The target is a cytosolic protein from Borrelia, or possibly one domain of it.

Target sequence: MMVGIGLAVTDSIKRYSKPMLLFKRDLIKNRTNASYEKKIDRKNSTKFEGVFLLKSEENIELFNSNVYIREIRAKVYTLSTLDFNREDQVLIGDNWMEIISLVKYFDVYFYGKVGYTILMLRKL

Starting minibinder sequence: SISLNELYKLLLKEVLENAKTKEEAKKVIKEIIKENVPEEKYEEYAEFLEALRDLTLVAFDEKMKEKKQ

A model of the two together, with the target as the first chain:
């Protein structure tokens, strides 16, 4: 069963994808205390495409007390192979989002490894 | 048995043809998964089933936007 997910899911992700911008977070060493400051380079973005789902509105309505999901407001399903990392930012329309976590799926049964990535996002 | 691709195609077909509201779409999705996926496999397939549900609902929402235009 796991083997068969890639083609139909991949086709749907392609079909419903919309343009988005990735803004990478660079670790910049703090000047004196051996810590790092995480900064977003708002001058440099990389285009990609993905399917945006706003989950927070439904979660808020169904689970008024469900704060534990750490303000997971949205998901993106993407075929992009960009180097997505936790705490990078994504601009989708007018919404600035932060990547909280991600999961990558690969189907090793097809040559070329058909797969997709899920970005878990919170609104900034 | 049904593959996840075939399950997704079934979800798309039934939801886009038969659901008139998002709540109906969610119910149709749940019923089709229940009919086609053994309950003991739900946890094992959870992430994929969630992806199929999510993408089916996106397709439904896009169809409803076209209907309102």
């Amino acid at each position: 069963m796991m083997v068969g997910i890639g083609l139909a899911v991949t086709d749907s992700i392609k079909r419903y994808s919309k343009p988005m911008l990735l803004f990478k977070r660079d670790l910049i060493k703090n000047r004196t205390n051996a810590s790092y400051e995480k900064k977003i380079d708002r001058k440099n973005s990389t285009k990609f495409e993905g399917v945006f789902l706003l989950k927070s509105e439904e979660n808020i309505e169904l689970f008024n007390s469900n704060v534990y999901i750490r303000e997971i407001r949205a998901k993106v399903y993407t075929l992009s192979t960009l180097d997505f990392n936790r705490e990078d930012q994504v601009l989708i329309g007018d919404n600035w989002m932060e990547i909280i976590s991600l999961v990558k799926y690969f189907d090793v049964y097809f040559y070329g490894k058909v797969g997709y990535t899920i970005l878990m996002l919170r609104k900034l | 048995s049904i593959s996840l691709n075939e399950l997704y195609k079934l979800l798309l077909k039934e939801v886009l043809e038969n659901a008139k509201t998002k709540e109906e779409a969610k119910k149709v999705i749940k019923e089709i998964i229940k009919e086609n996926v053994p309950e003991e496999k739900y946890e094992e397939y959870a992430e994929f089933l969630e992806a199929l549900r999510d993408l089916t609902l996106v397709a439904f929402d896009e169809k409803m936007k076209e209907k309102k235009q």

All structures and outcomes below are predictions from a structural model, plausible but untested by experiment.

## Variant 1: Y8H/K9R

In the binder's first helix, Tyr8 packed against target Ala8 and Ser12 and hydrogen-bonded to the serine, while Lys9 had no steady contact. The variant scored below the starting design, which remained the reference. His8 hydrogen-bonded to the backbone of target Val9 instead, and Arg9 only grazed the target. Binder Asp54 also lost its salt bridge to target Lys55, which may have contributed.

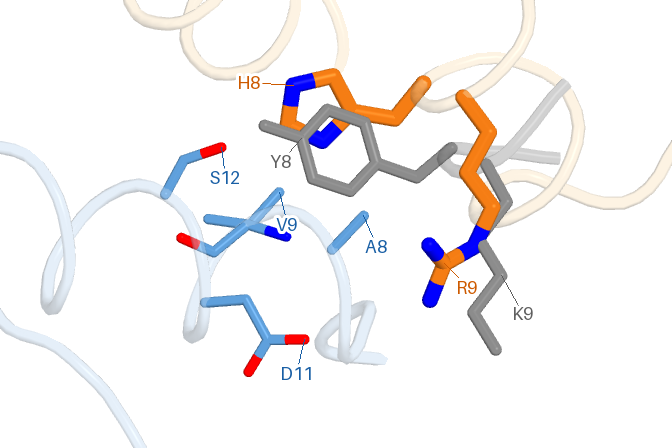
Y8H/K9R near target Ala8, Val9, Asp11 and Ser12, with old side chains gray, new ones orange and target residues blue. The close-ups each come from a single predicted structure, whose polar contacts are dashed; the text counts only contacts that most of the models share.

## Variant 2: Y45H/L55Y

In the binder's third helix, Tyr45 had no regular partner, whereas Leu55 lay against target Val9, Ile13 and Tyr77. The modelled interface deteriorated sharply, leaving no reliable binding pose. Tyrosine was probably too bulky for the leucine's hydrophobic site, although Y45H could have mattered too.

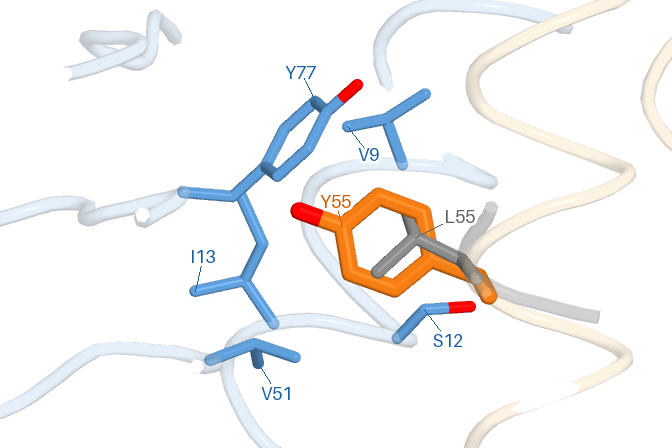
L55Y among target Val9, Ile13, Val51 and Tyr77.

## Variant 3: R53K/E62M

Binder Arg53 sat near the like-charged target Lys55, and binder Glu62 touched target Tyr16 and formed a salt bridge with Lys18. The variant scored level with the reference and was not kept. Lys53 made no lasting contact, and Met62 retained only the Tyr16 packing. Relief of repulsion may have offset the lost salt bridge.

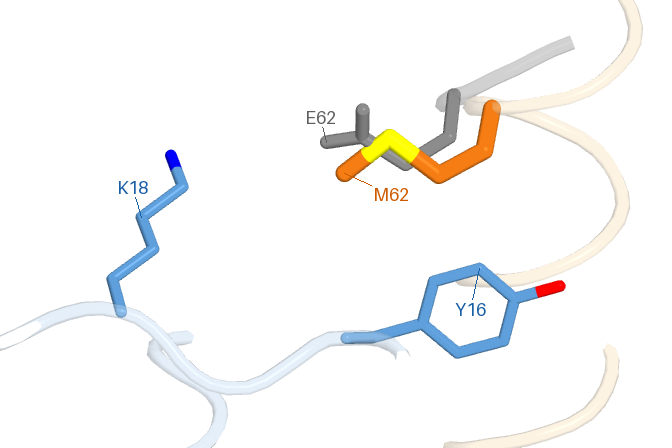
E62M beside target Tyr16 and Lys18.

## Variant 4: F48P/E50A/D54M/E62S

Binder Phe48 packed on target Met2, Ile5 and Tyr105. The binder's Glu50, Asp54 and Glu62 paired with target lysines, and Asp54 also hydrogen-bonded to target Tyr77. This variant was expected to be a far weaker binder, and the model could not place it with confidence. Either the lost charge pairs or a proline within the helix could explain that.

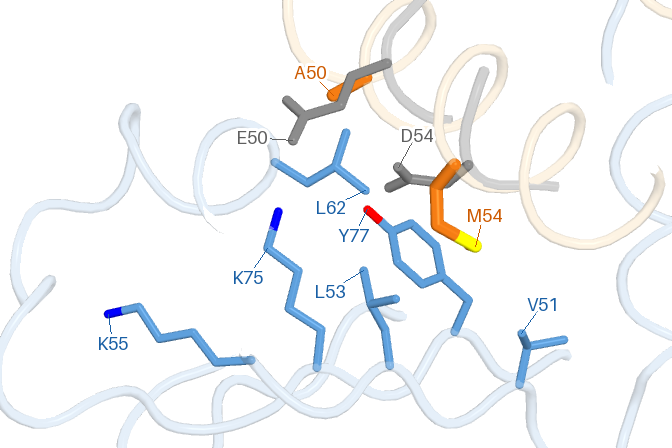
D54M and E50A near target Leu53, Lys55, Lys75 and Tyr77.

## Variant 5: N5D/Y8W

Binder Asn5 touched target Gly4 and hydrogen-bonded to the Ala8 backbone, while binder Tyr8 hydrogen-bonded to target Ser12. The result fell below the reference. Asp5 merely brushed the target, and Trp8 kept the packing without the hydrogen bond. These polar losses, along with that of the salt bridge from binder Asp54 to target Lys55, were plausible causes.

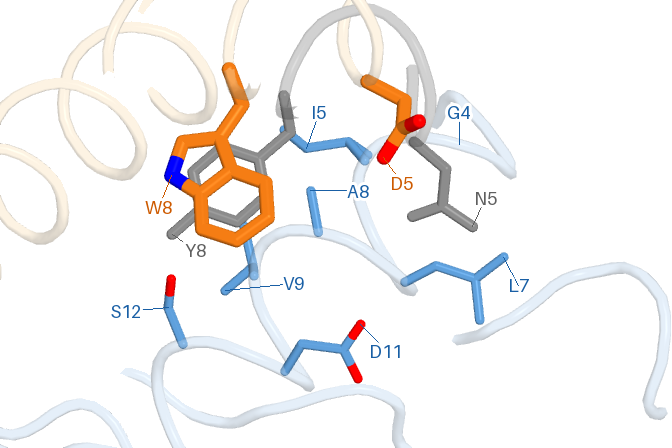
Y8W and N5D near target Gly4, Ala8 and Ser12.

## Variant 6: N5D/R53I

Binder Asn5, bonded to the target's Ala8 backbone, was now replaced together with Arg53, the neighbor of target Lys55. The modelled interface improved, and this variant became the reference. In a shifted pose, Asp5 hydrogen-bonded to the backbone of target Leu7 and Ala8, and Ile53 packed on target Leu62.

A carboxylate suits exposed backbone NH groups near the start of a helix, and isoleucine traded repulsion for hydrophobic contact. Since Asp5 had not made these bonds in variant 5, its value probably depended on the pose.

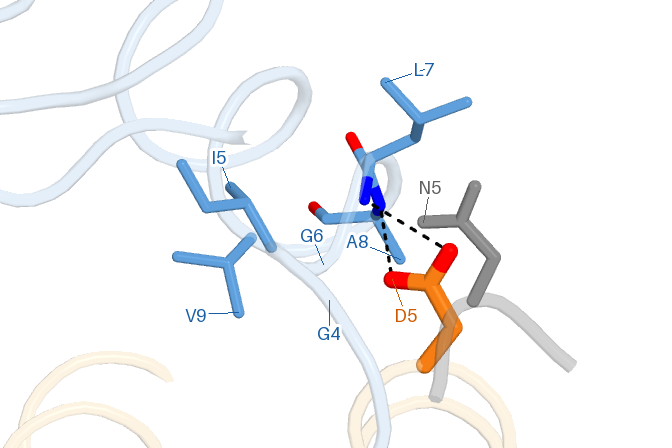
N5D beside target Gly6, Leu7 and Ala8.

## Variant 7: F48A/A59D

Binder Phe48 now rested on target Tyr105, and binder Ala59 on target Tyr16. The variant scored far below the reference. Ala48 still reached Tyr105, and Asp59 gained a salt bridge to target Arg15 and a hydrogen bond to Tyr16. However, the pose moved, and binder Val58 lost target Val51 and Leu53. The new polar bonds apparently could not make up for the lost packing.

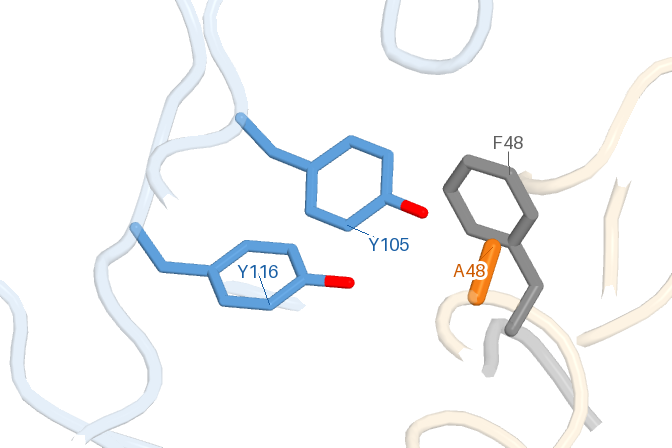
F48A near target Tyr105 and Tyr116.

## Variant 8: Y8H/A51H

Binder Tyr8 packed along target Ala8, Val9 and Ser12, while Ala51, in the third helix, touched only target Tyr77. Predicted to be a stronger binder, this variant became the reference. His8 preserved the tyrosine's contacts, including its Ser12 hydrogen bond. His51 reached across target Tyr77, Tyr105, Tyr116 and Ile118 and hydrogen-bonded to Tyr116. Its polar ring seemed to fill space that alanine had left empty, making it the likelier contributor, though it was not tested alone.

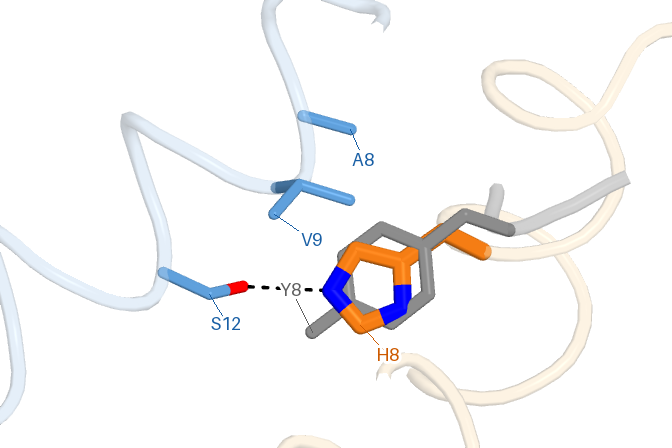
Y8H against target Ala8, Val9 and Ser12.

## Variant 9: K9R/K20T/E47D/L52S

Binder Lys9 touched target Ala8, and binder Glu47 packed on and hydrogen-bonded to target Tyr105. The binder's Leu52 skimmed target Val9, and its loop residue Lys20 had no steady partner. The variant scored above the reference and replaced it.

Arg9 kept the Ala8 contact and Asp47 the hydrogen bond, while Thr20 and Ser52 made no stable contacts, so the new side chains did not explain the gain. Subtle repacking might have, since binder Phe48 and Leu55 picked up target Val9, and binder Ile33 regained target Phe63.

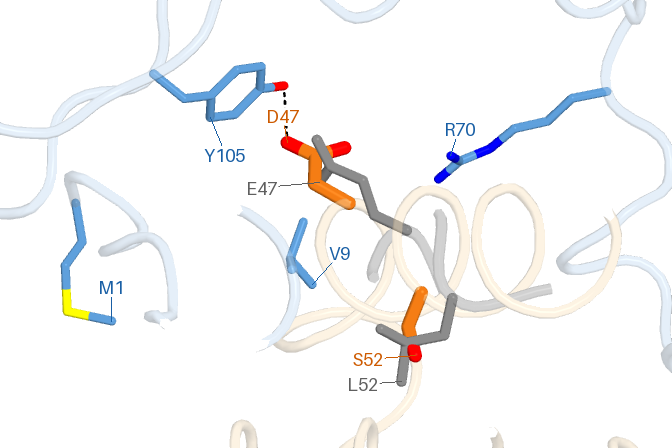
E47D and L52S near target Met1, Val9, Arg70 and Tyr105.

## Variant 10: E44D/F48M

Binder Glu44 grazed target Met1 and Val3, and binder Phe48 lay on target Val9. The modelled interface was essentially unchanged, so the reference stayed. Asp44 lost touch with the target, while Met48 packed on target Ile5, seemingly exchanging one hydrophobic contact for another.

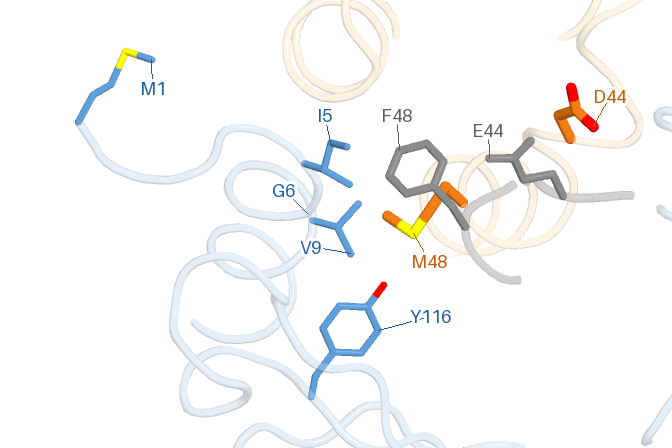
F48M and E44D near target Met1, Ile5 and Val9.

## Variant 11: K26V/L55Y

Lys26, in the binder's second helix, hardly reached target Leu62, whereas binder Leu55 nestled among target Val9, Ser12, Ile13 and Val51. Predicted binding was much weaker, with no dependable pose. L55Y had now accompanied this result twice, with different peripheral substitutions, strengthening the inference that tyrosine did not fit.

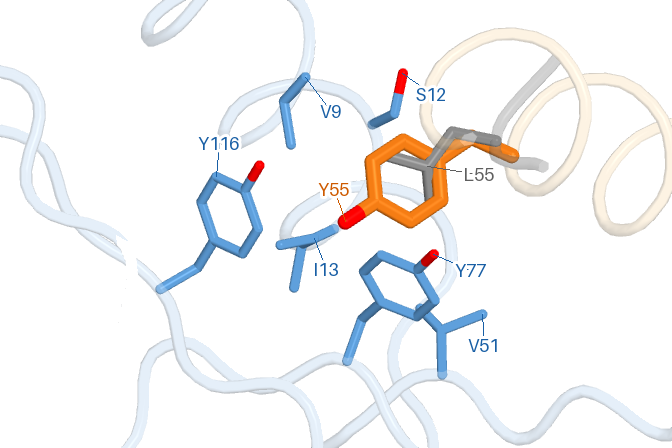
L55Y among target Val9, Ser12, Ile13 and Val51.

## Variant 12: D5P/A46W/D47G/L55Q

Binder Asp5 bonded to the target backbone, Asp47 to target Tyr105, and Leu55 filled its hydrophobic site; binder Ala46 had no steady contact. The variant scored far below the reference, and its placement was uncertain. Polar glutamine probably suited the leucine's site poorly, but proline and glycine also removed hydrogen-bonding side chains, so the causes could not be separated.

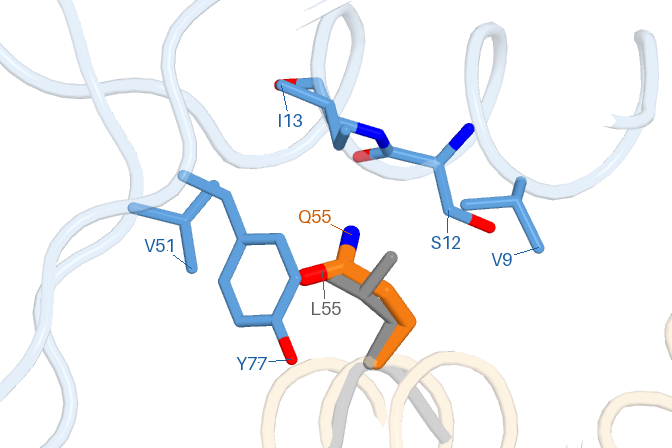
L55Q, overlaid on the reference pose, near target Val9, Ile13 and Val51.

## Variant 13: L49F/A59G

Binder Leu49 packed on target Phe63, and binder Ala59 on target Tyr16. The variant roughly matched the reference and was set aside. Phe49 had no steady contact, Gly59 scarcely met Tyr16, and binder Asp47 lost its hydrogen bond. These contacts were perhaps secondary, or offset by binder His8 regaining packing on target Ser12.

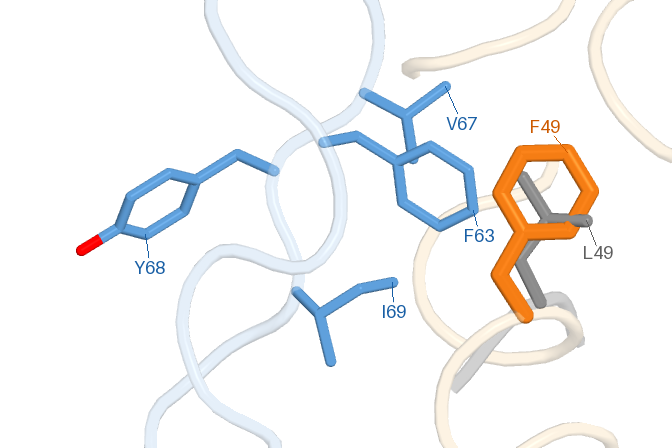
L49F near target Phe63, Val67, Tyr68 and Ile69.

## Variant 14: K26H/E44K/F48I/L49I

Binder Lys26 and Glu44 touched the target only lightly, while binder Phe48 and Leu49 lay on target Val9 and Phe63, respectively. The modelled interface held steady, as did the reference. His26 and Lys44 had no regular partners, Ile48 packed on target Ile5 and Tyr105, and Ile49 kept Phe63. Hydrophobic character seemed to matter more than exact shape at position 48.

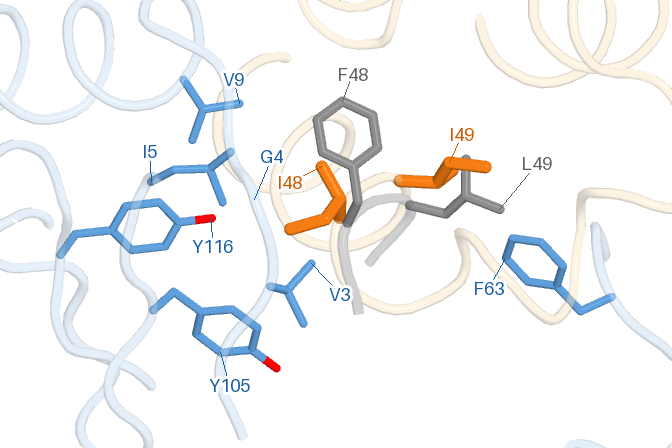
F48I and L49I near target Ile5, Val9, Phe63 and Tyr105.

## Variant 15: R9Y/K26R/D47S/E50Q

Binder Arg9 touched target Ala8, Lys26 brushed target Leu62, Asp47 bonded to target Tyr105, and Glu50 paired with target Lys75. Expected to bind about as well as the reference, the variant was not adopted. The Tyr105 bond and Glu50's salt bridge disappeared, but Tyr9 hydrogen-bonded to target Asp11, Arg26 paired with target Glu57, and Gln50 bonded to that glutamate's backbone. Gains and losses probably balanced.

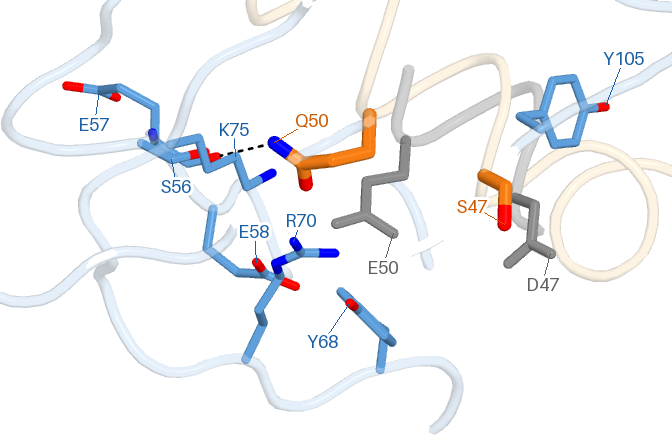
E50Q and D47S near target Glu57, Lys75 and Tyr105.

## Variant 16: L12I/D47Y/L49Q/D54S

Binder Leu12 grazed target Ser12, Asp47 bonded to target Tyr105, and Leu49 packed on target Phe63. Binder Asp54 lay on target Leu53 and bonded to both Lys75 and Tyr77. The modelled interface deteriorated greatly, and the reference stood.

Ile12 changed little, Tyr47 found no partner, Gln49 moved to target Val67, and Ser54 kept only packing on Tyr77. Losing the contacts at positions 47 and 49 had been tolerated before, which made D54S the main suspect, although binder Ile33 also lost target Phe63.

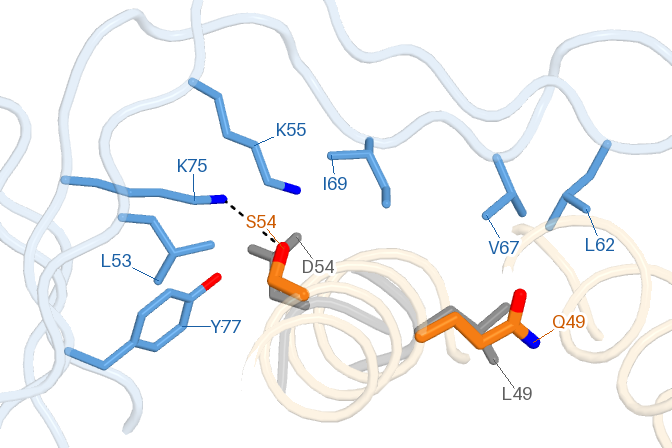
D54S and L49Q near target Leu53, Val67, Lys75 and Tyr77.

## What the target wants from a binder

The best design was variant 9, carrying N5D/Y8H/K9R/K20T/E47D/A51H/L52S/R53I. It scored far above the start and had a confidently modelled interface.

Final sequence: SISLDELHRLLLKEVLENATTKEEAKKVIKEIIKENVPEEKYEEYADFLEHSIDLTLVAFDEKMKEKKQ

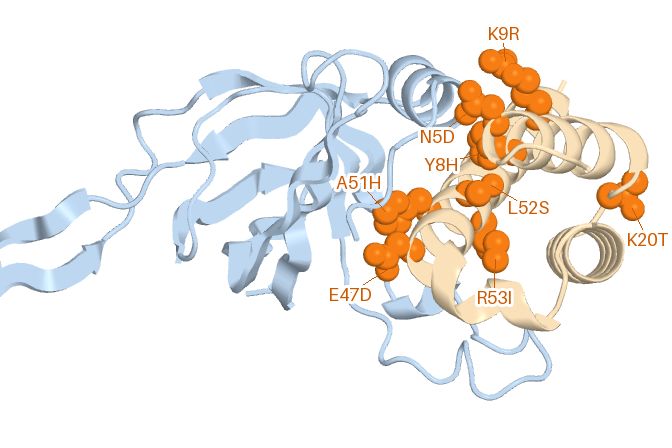
The final complex, with the target pale blue, the binder pale orange and side chains that differ from the start as orange spheres.

Substitutions always came in groups, so individual preferences remain inferences. The predictions favored a third helix anchored by leucine at binder position 55, against target Val9 and Ile13, and aspartate at 54, engaging target Lys75 and Tyr77. Histidine at 51 suited the target's tyrosine cluster, while binder Val58, never varied, covered target Tyr16, Val51 and Leu53.

Around that core, they favored aspartate at binder position 5 for the target backbone, histidine or tyrosine at 8 for target Ser12, a sizeable hydrophobic side chain at 48, and isoleucine at 53 against target Leu62. Binder positions 26, 44, 47, 49, 50 and 62 appeared more forgiving. The predictions argued against tyrosine or glutamine at 55, removing the carboxylate at 54, proline in the contacting helices, and polar bonds gained at the expense of hydrophobic packing.